Biochemist: The target is a DUF2513 domain-containing protein from Clostridia, possibly just one domain of it. Its sequence is: MNVNEKIISTKTELLETIKQGVNILDYIKDERDIDFVTNAIVIEKNDEDSYYEETAEIVFKSILYYVLFTDGETKTLNRCKEIAKYGINGIDGINKIRDLVANEERANILFKPVEIASEATAKAVFEKLNERLSKI

The starting design, a 67-residue minibinder, is: MSERLRRALRRGTLTPADRAEFIRRVVAYLADDDAPPFPIDIPPDDPEGRRLFLQATRIYLAERRRR

Folding the sequences together gives this model.
Amino acid sequence: MNVNEKIISTKTELLETIKQGVNILDYIKDERDIDFVTNAIVIEKNDEDSYYEETAEIVFKSILYYVLFTDGETKTLNRCKEIAKYGINGIDGINKIRDLVANEERANILFKPVEIASEATAKAVFEKLNERLSKI
Amino acid sequence: MSERLRRALRRGTLTPADRAEFIRRVVAYLADDDAPPFPIDIPPDDPEGRRLFLQATRIYLAERRRR
């Protein structure tokens, strides 16, 4: 991922760039950058709950596609965090996210794993996602 | 979706053929915007069904990226 002519290729480099106040969404050029960003933020090396972590990554990718490719959206990580927080407010909040992502094709596809889950499973996925997003 | 497949998902006893069938069904579901709701309730403690759904979602996304 290229940020102002600097190649960002590790989680540590990405997190440092975020901490410096850079809006990294401005520098996403392709699907590989999307995959790098979602993996780097959500996936931790020794997490024992790999289903919840992997599903949280897919949900974050859904939100990221929505924010990046929906006209009129605020293209920032803070907007992604705001949307992800809706999911900890129970079924009404999860449905709000559902309604947002439904209009972007890839976001809609990526939301299906959490959409088909029970409310309890979906809540646990969003708790994991929000835990990871709280670190950035 | 067959009753046998639902029971195998709950037990975590899918054969390779059952896994392939589950993945094909999920991909078909994802590809059809008018598909009825996916009929399998995947509980929190059933890791194989949820992992297969994730795998199928990744497969379908990869296929979409090639278009």

How does it sit?

Structural biologist: Mostly along its third helix. The binder's Phe53, Leu54, Thr57, Tyr60 and Leu61 cover a largely hydrophobic target surface including Tyr51, Ile58, Ile109, Leu110, Pro113 and Ile116, flanked by salt bridges. Its second helix and the following loop also reach Ile116. These structures and all binding effects are computed; no binder here has been made or tested.

Biochemist: The first substitution is arginine 64 to glutamate, in helix 3. Arg64 lies against the target's Ile109 and forms a salt bridge with Glu105. What happens?

Structural biologist: The modelled interaction gets stronger, making this the best design so far. Glu64 keeps Ile109 but gives up Glu105, while the binder's Asp33 gains a salt bridge to the target's Lys112. Perhaps less positive charge suits a surface bearing lysine and arginine.

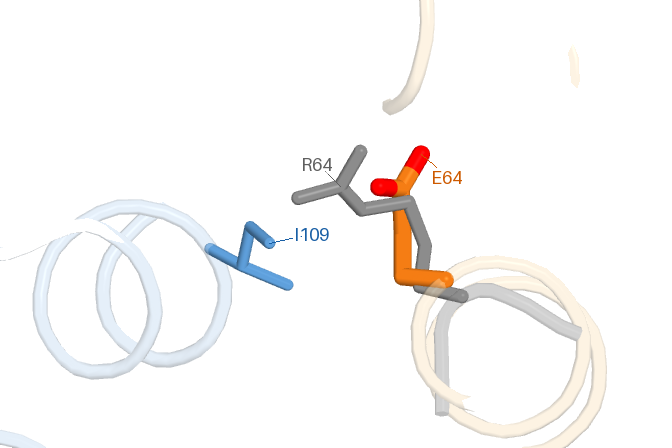
Arginine 64 to glutamate beside the target's Ile109, with the old side chain gray, the new one orange and target residues blue. Here and below, any dashes link polar atoms that lie close in one sampled model; only those that persist from model to model count as bonds in the text.

Biochemist: Building on Glu64, what about arginine 50 to lysine, leucine 61 to phenylalanine and arginine 67 to methionine? On the target, Arg50 touches Asp49, Tyr51 and Tyr52, and Leu61 touches Ile58 and Leu110; Arg67 has no steady partner.

Structural biologist: Predicted affinity falls. Lys50 keeps only Tyr51, losing the Asp49 salt bridge, and Phe61 trades Ile58 for the target's Tyr65, Arg106 and Ile109. The binder shifts, possibly to accommodate the ring, though no substitution can be blamed individually.

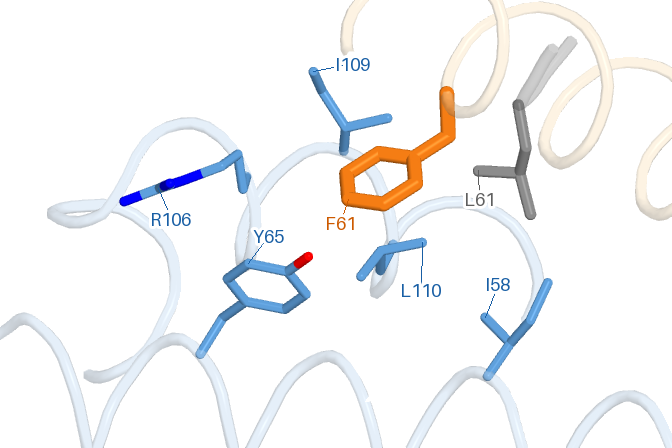
Leucine 61 to phenylalanine among the target's Ile58, Tyr65, Arg106, Ile109 and Leu110.

Biochemist: Next come proline 47 to lysine, leucine 54 to tyrosine and arginine 65 to lysine. Pro47 grazes the target's Asp49, Leu54 meets its Tyr51 and Glu54, and Arg65 pairs with its Glu31 and Asp35.

Structural biologist: This variant is expected to be a much weaker binder. It has no reliable placement, so there are no contacts to interpret. Tyrosine might crowd the interface, or lysine might bridge the acids less well.

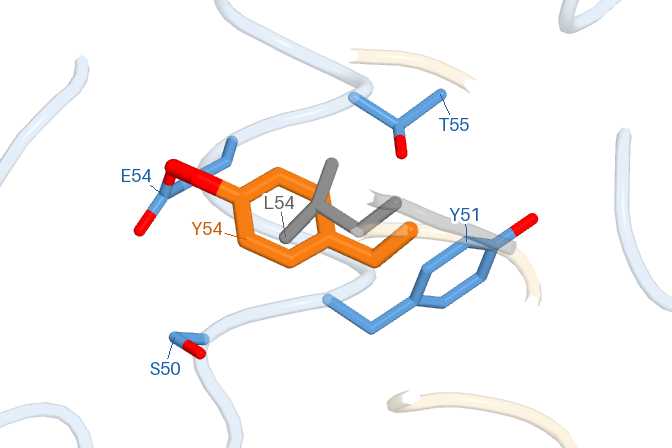
Leucine 54 to tyrosine near the target's Ser50, Tyr51, Glu54 and Thr55.

Biochemist: And isoleucine 42 to valine alone? This loop residue rests on the target's Ile116 and makes a backbone hydrogen bond with Ser118.

Structural biologist: It is predicted to bind more weakly. Both contacts survive, but the binder's Tyr60 loses its hydrogen bond to the target's Ile109 backbone. A shorter side chain may seat the binder slightly differently.

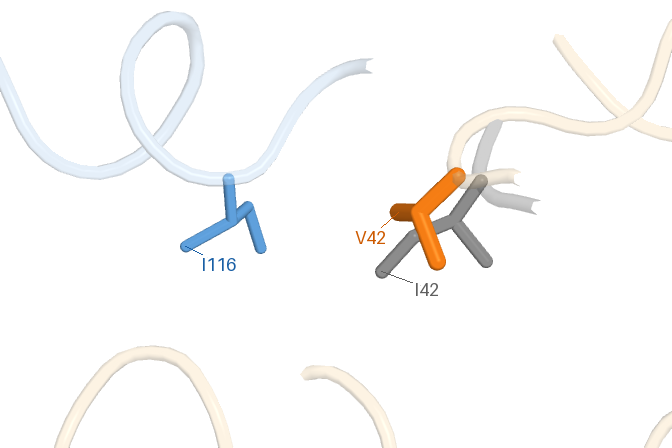
Isoleucine 42 to valine beside the target's Ile116.

Biochemist: Suppose isoleucine 42 to valine comes with leucine 30 to tyrosine and arginine 67 to glutamate. Leu30, in helix 2, contacts the target's Lys112, Pro113 and Ile116.

Structural biologist: The modelled interaction gets much weaker. Tyr30 keeps those neighbours, but Val42 loses its bond to Ser118, and the binder's Tyr60 again loses its hydrogen bond. Valine alone costs less, so the bulky tyrosine or the glutamate probably adds to the damage.

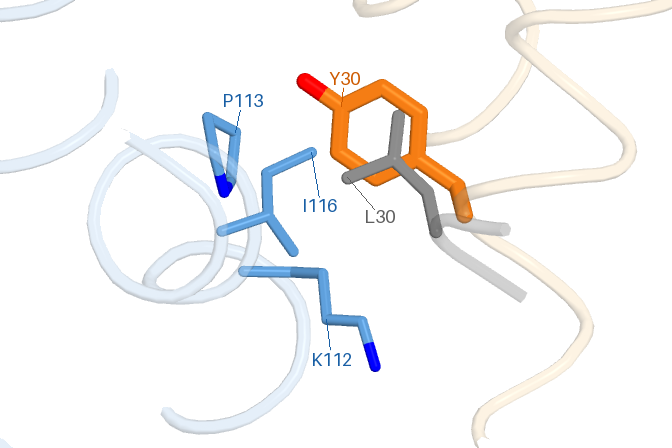
Leucine 30 to tyrosine against the target's Lys112, Pro113 and Ile116.

Biochemist: How about leucine 30 to glutamate, arginine 50 to leucine and arginine 67 to glutamate? Leu30 covers that same patch, and Arg50 pairs with the target's Asp49.

Structural biologist: Predicted affinity falls sharply, and the binding position becomes uncertain. Leucine cannot form the salt bridge, and glutamate would put charge against a mostly nonpolar patch; either could matter.

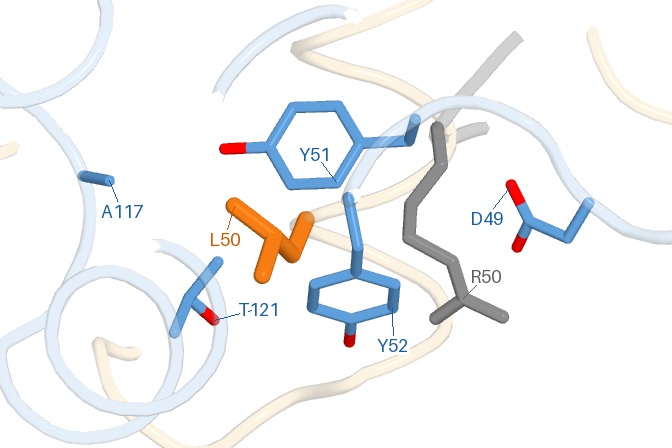
Arginine 50 to leucine, overlaid on the earlier pose near the target's Asp49, Tyr51 and Tyr52.

Biochemist: Now phenylalanine 53 to leucine, leucine 54 to lysine and arginine 58 to glutamine. On the target, Phe53 touches Tyr51 and Ile116, Leu54 touches Tyr51 and Glu54, and Arg58 bridges to Glu54.

Structural biologist: The combination is predicted to be tolerated, with about no change, and is not carried forward. Leu53 keeps its partners and adds Ala117. Lys54 keeps its own and hydrogen-bonds to the target's Ser50, while Gln58 only brushes Glu54. Lysine's long chain can apparently stand in for leucine, though gains may mask losses.

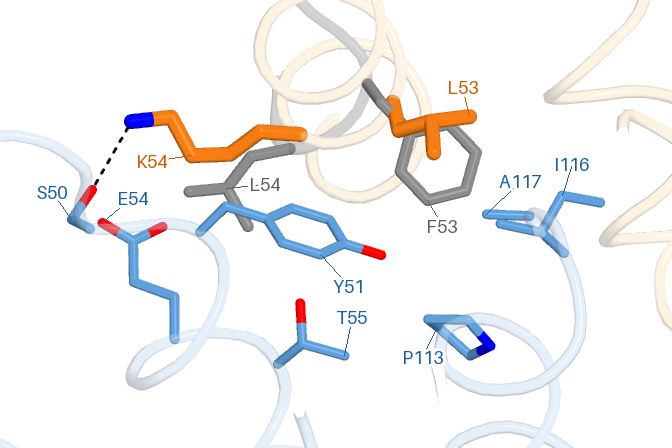
Phenylalanine 53 to leucine and leucine 54 to lysine near the target's Ser50, Tyr51, Glu54, Ile116 and Ala117.

Biochemist: What of proline 47 to tyrosine, phenylalanine 53 to valine and glutamate 64 to phenylalanine? Their present target partners are, respectively, Asp49 (faintly), Tyr51 with Ile116, and Ile109.

Structural biologist: Together they are predicted to be very damaging. Val53 loses Tyr51, Phe64 spreads onto the target's Glu105 and Arg106, and Tyr47 hardly reaches Ser50. The binder moves, pulling its Leu30 off Pro113 and Ile116. Valine may be too short, but this variant doesn't isolate it.

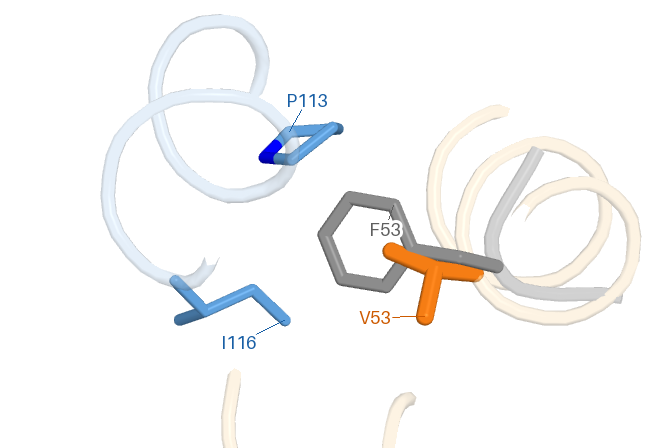
Phenylalanine 53 to valine beside the target's Pro113 and Ile116.

Biochemist: Then there are aspartate 33 to tryptophan, tyrosine 60 to methionine and arginine 65 to glutamate. On the target, Asp33 pairs with Lys112, Tyr60 bonds to the Ile109 backbone and touches Lys112 and Pro113, and Arg65 pairs with Glu31 and Asp35.

Structural biologist: This one is predicted to bind far more weakly, without a dependable arrangement. Methionine lacks the hydroxyl, tryptophan lacks the charge, and Glu65 would probably be repelled by the target's acids.

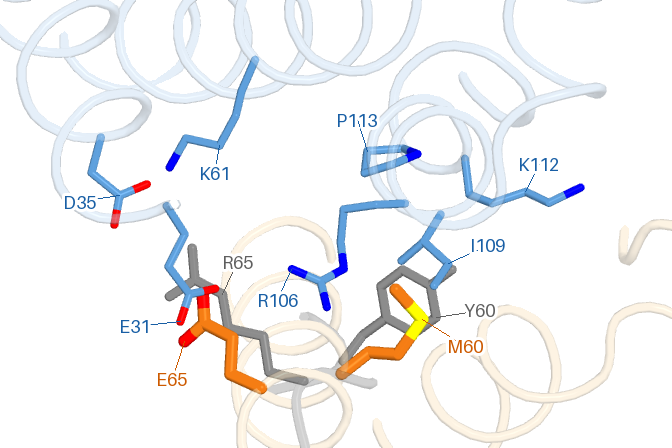
Arginine 65 to glutamate and tyrosine 60 to methionine near the target's Glu31, Asp35, Ile109, Lys112 and Pro113.

Biochemist: Consider leucine 30 to asparagine, leucine 54 to isoleucine and arginine 58 to leucine. Leu30 covers the target's Pro113 patch, Leu54 lies by its Tyr51, and both Leu54 and Arg58 meet its Glu54.

Structural biologist: Expected affinity drops steeply, and no trustworthy complex emerges. Losing the salt bridge is unlikely to explain everything, since the Gln58 variant is tolerated. A short polar residue at 30 or early side-chain branching at 54 might contribute.

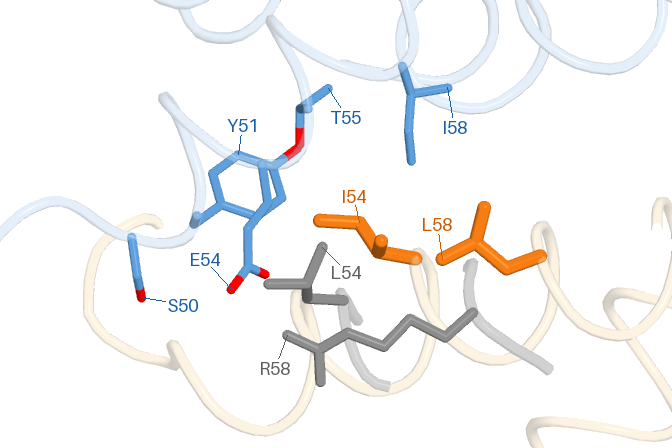
Leucine 54 to isoleucine and arginine 58 to leucine near the target's Tyr51, Glu54, Thr55 and Ile58.

Biochemist: What does leucine 61 to alanine do by itself? Leu61 nestles against the target's Ile58 and Leu110.

Structural biologist: The modelled interaction becomes far weaker. Ala61 only skims Ile109 and Leu110, and the binder shifts, its Leu30 leaving Pro113 and Ile116. Leucine probably fills a hydrophobic hollow that sets the helix's position, which also fits the shift with phenylalanine.

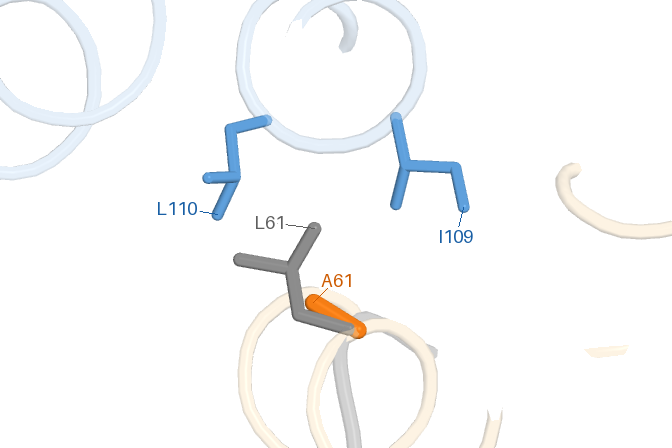
Leucine 61 to alanine beside the target's Ile109 and Leu110.

Biochemist: And proline 43 to valine? In the loop, Pro43 touches the target's Tyr51, Ala117 and Thr121.

Structural biologist: That gives a weaker predicted binder. Val43 retains just a glancing contact with Thr121, and the binder's Tyr60 loses its hydrogen bond, despite new contacts from its Asp32 and Phe38. Proline's ring may both fit this spot and stiffen the loop.

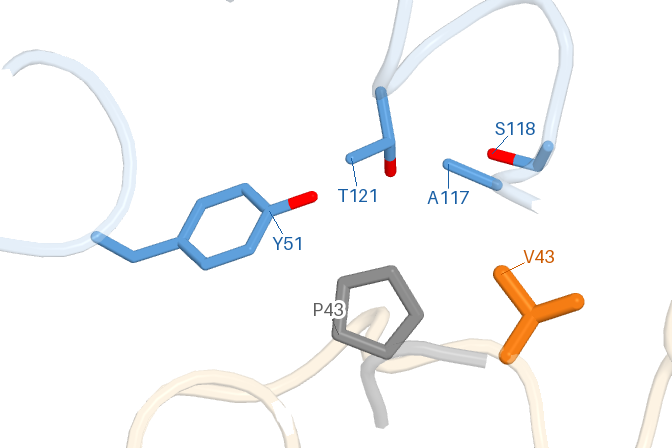
Proline 43 to valine near the target's Tyr51, Ala117, Ser118 and Thr121.

Biochemist: Take leucine 54 to valine, glutamate 64 to aspartate and arginine 65 to glutamine. Those positions currently meet the target's Tyr51 and Glu54, its Ile109, and its Glu31 and Asp35.

Structural biologist: Predicted affinity falls a long way. Val54 keeps only Tyr51, and Gln65 finds no steady partner. Asp64 gains a salt bridge with the target's Arg106, which seemingly cannot offset those losses.

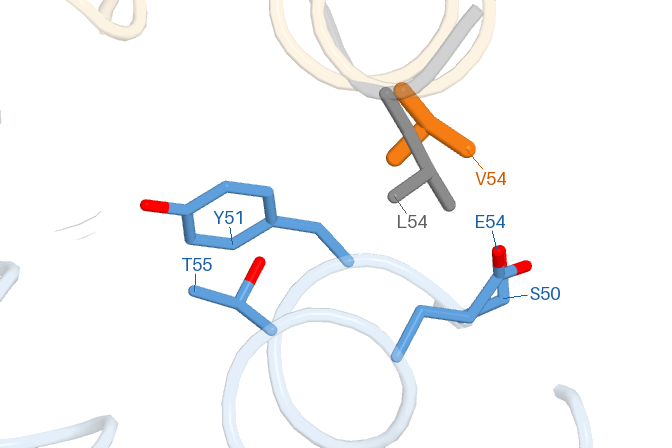
Leucine 54 to valine near the target's Ser50, Tyr51, Glu54 and Thr55.

Biochemist: What about leucine 30 to methionine, phenylalanine 38 to glycine and aspartate 45 to leucine? Leu30 touches the target's Lys112, Pro113 and Ile116; the two loop residues have no steady partners.

Structural biologist: These are predicted to be highly advantageous, and the variant becomes the best design so far. Met30 keeps the same patch and Leu45 makes no lasting contact. Gly38's backbone hydrogen-bonds to the target's Glu115, the binder's Pro37 reaches Arg98, and its Ile40 gains side-chain contact and a backbone hydrogen bond with Ile116. Its Tyr29 contact and Asp33 salt bridge disappear. Glycine may let the loop settle onto the target, but the credit belongs to the set.

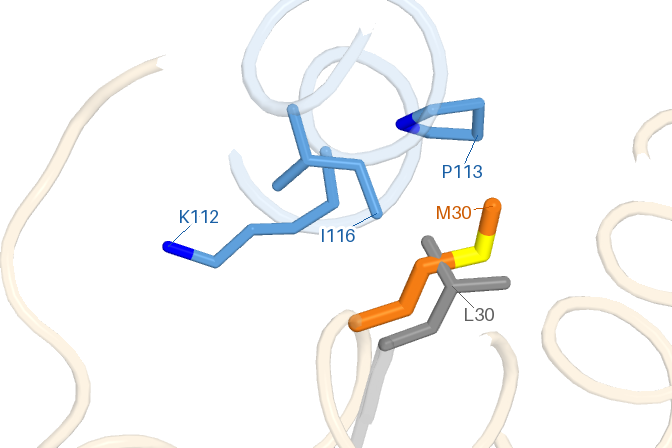
Leucine 30 to methionine against the target's Lys112, Pro113 and Ile116.

Biochemist: From that design, take proline 47 to aspartate, threonine 57 to glutamate and tyrosine 60 to isoleucine. On the target, Pro47 grazes Asp49, Thr57 rests on Pro113, and Tyr60 spans Ile109, Lys112 and Pro113.

Structural biologist: A far weaker binder is expected, with no convincing placement. Glu57 would probably bury a charge against the proline, and isoleucine cannot replace tyrosine's hydrogen bond to the Ile109 backbone.

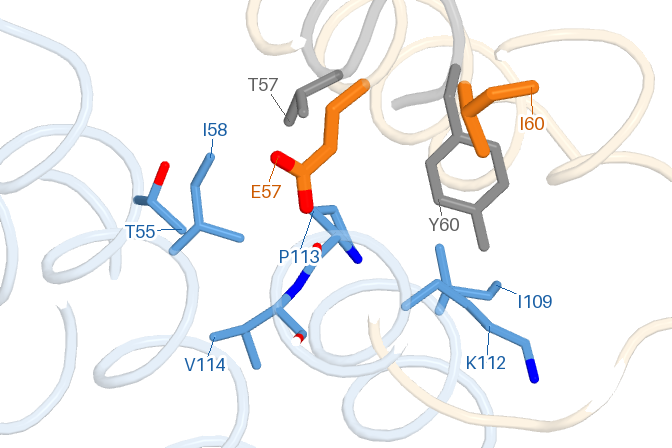
Tyrosine 60 to isoleucine and threonine 57 to glutamate, overlaid on the earlier pose near the target's Ile109, Lys112 and Pro113.

Biochemist: How does isoleucine 40 to leucine fare? Ile40 holds the target's Ile116 through both side chain and backbone.

Structural biologist: It is predicted to be severely damaging. Leu40 has no steady target contact, the binder's Pro37 leaves Arg98, and its Arg65 loses Asp35. Isoleucine's branching next to the backbone favors extended conformations, which may be what aligns this loop.

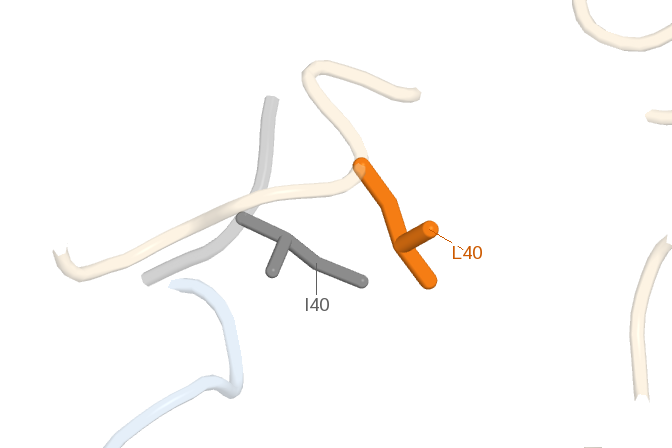
Isoleucine 40 to leucine, with no target residue close enough to be drawn.

Biochemist: And phenylalanine 53 to histidine? Phe53 now sits among the target's Tyr51, Ile116 and Ala117.

Structural biologist: The modelled interaction weakens greatly. His53 hydrogen-bonds to Tyr51 and the Pro113 backbone but loses Ile116, while the binder's Pro37 and Gly38 let go of their partners. Hydrophobic bulk seems more valuable here than hydrogen bonds, consistent with the tolerated Leu53 variant.

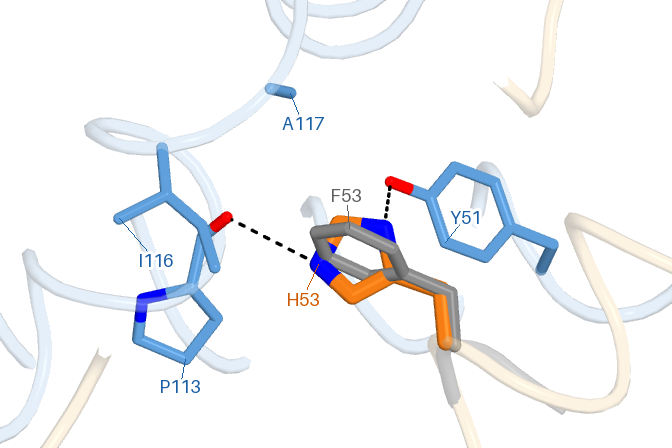
Phenylalanine 53 to histidine among the target's Tyr51, Pro113, Ile116 and Ala117.

Biochemist: Which design is best overall?

Structural biologist: The one with Met30, Gly38, Leu45 and Glu64, which is predicted to bind much more tightly than the start, with a confidently modelled interface: MSERLRRALRRGTLTPADRAEFIRRVVAYMADDDAPPGPIDIPPLDPEGRRLFLQATRIYLAEERRR

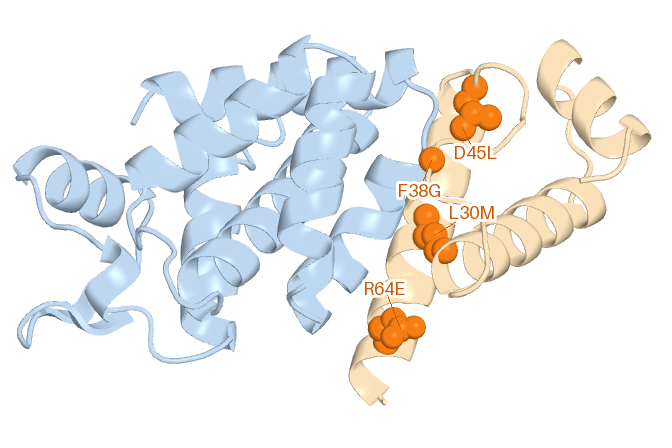
The whole final complex, with the target pale blue, the binder pale orange and side chains that differ from the start as orange spheres.

Biochemist: So what does this target want?

Structural biologist: The predictions favor a hydrophobic helix face and a closely fitted loop. Single substitutions give the clearest support: leucine at binder position 61 against the target's Ile58 and Leu110, a sizeable nonpolar residue at 53, isoleucines at 40 and 42, proline at 43, and glutamate over arginine at 64.

Combined substitutions suggest, less firmly, methionine at 30 with glycine at 38 and leucine at 45, threonine at 57, and tyrosine at 60 bonding to the target's Ile109 backbone. They also favor arginines at 50 and 65, facing the target's Asp49 and its Glu31 and Asp35. Position 54 appears to accept leucine or lysine.

The predictions argue against shrinking the hydrophobic anchors, putting polar groups against the target's Pro113 and Ile116, or removing the charge at binder position 65. Even conservative loop swaps can be costly, and an extra hydrogen bond need not repay lost packing.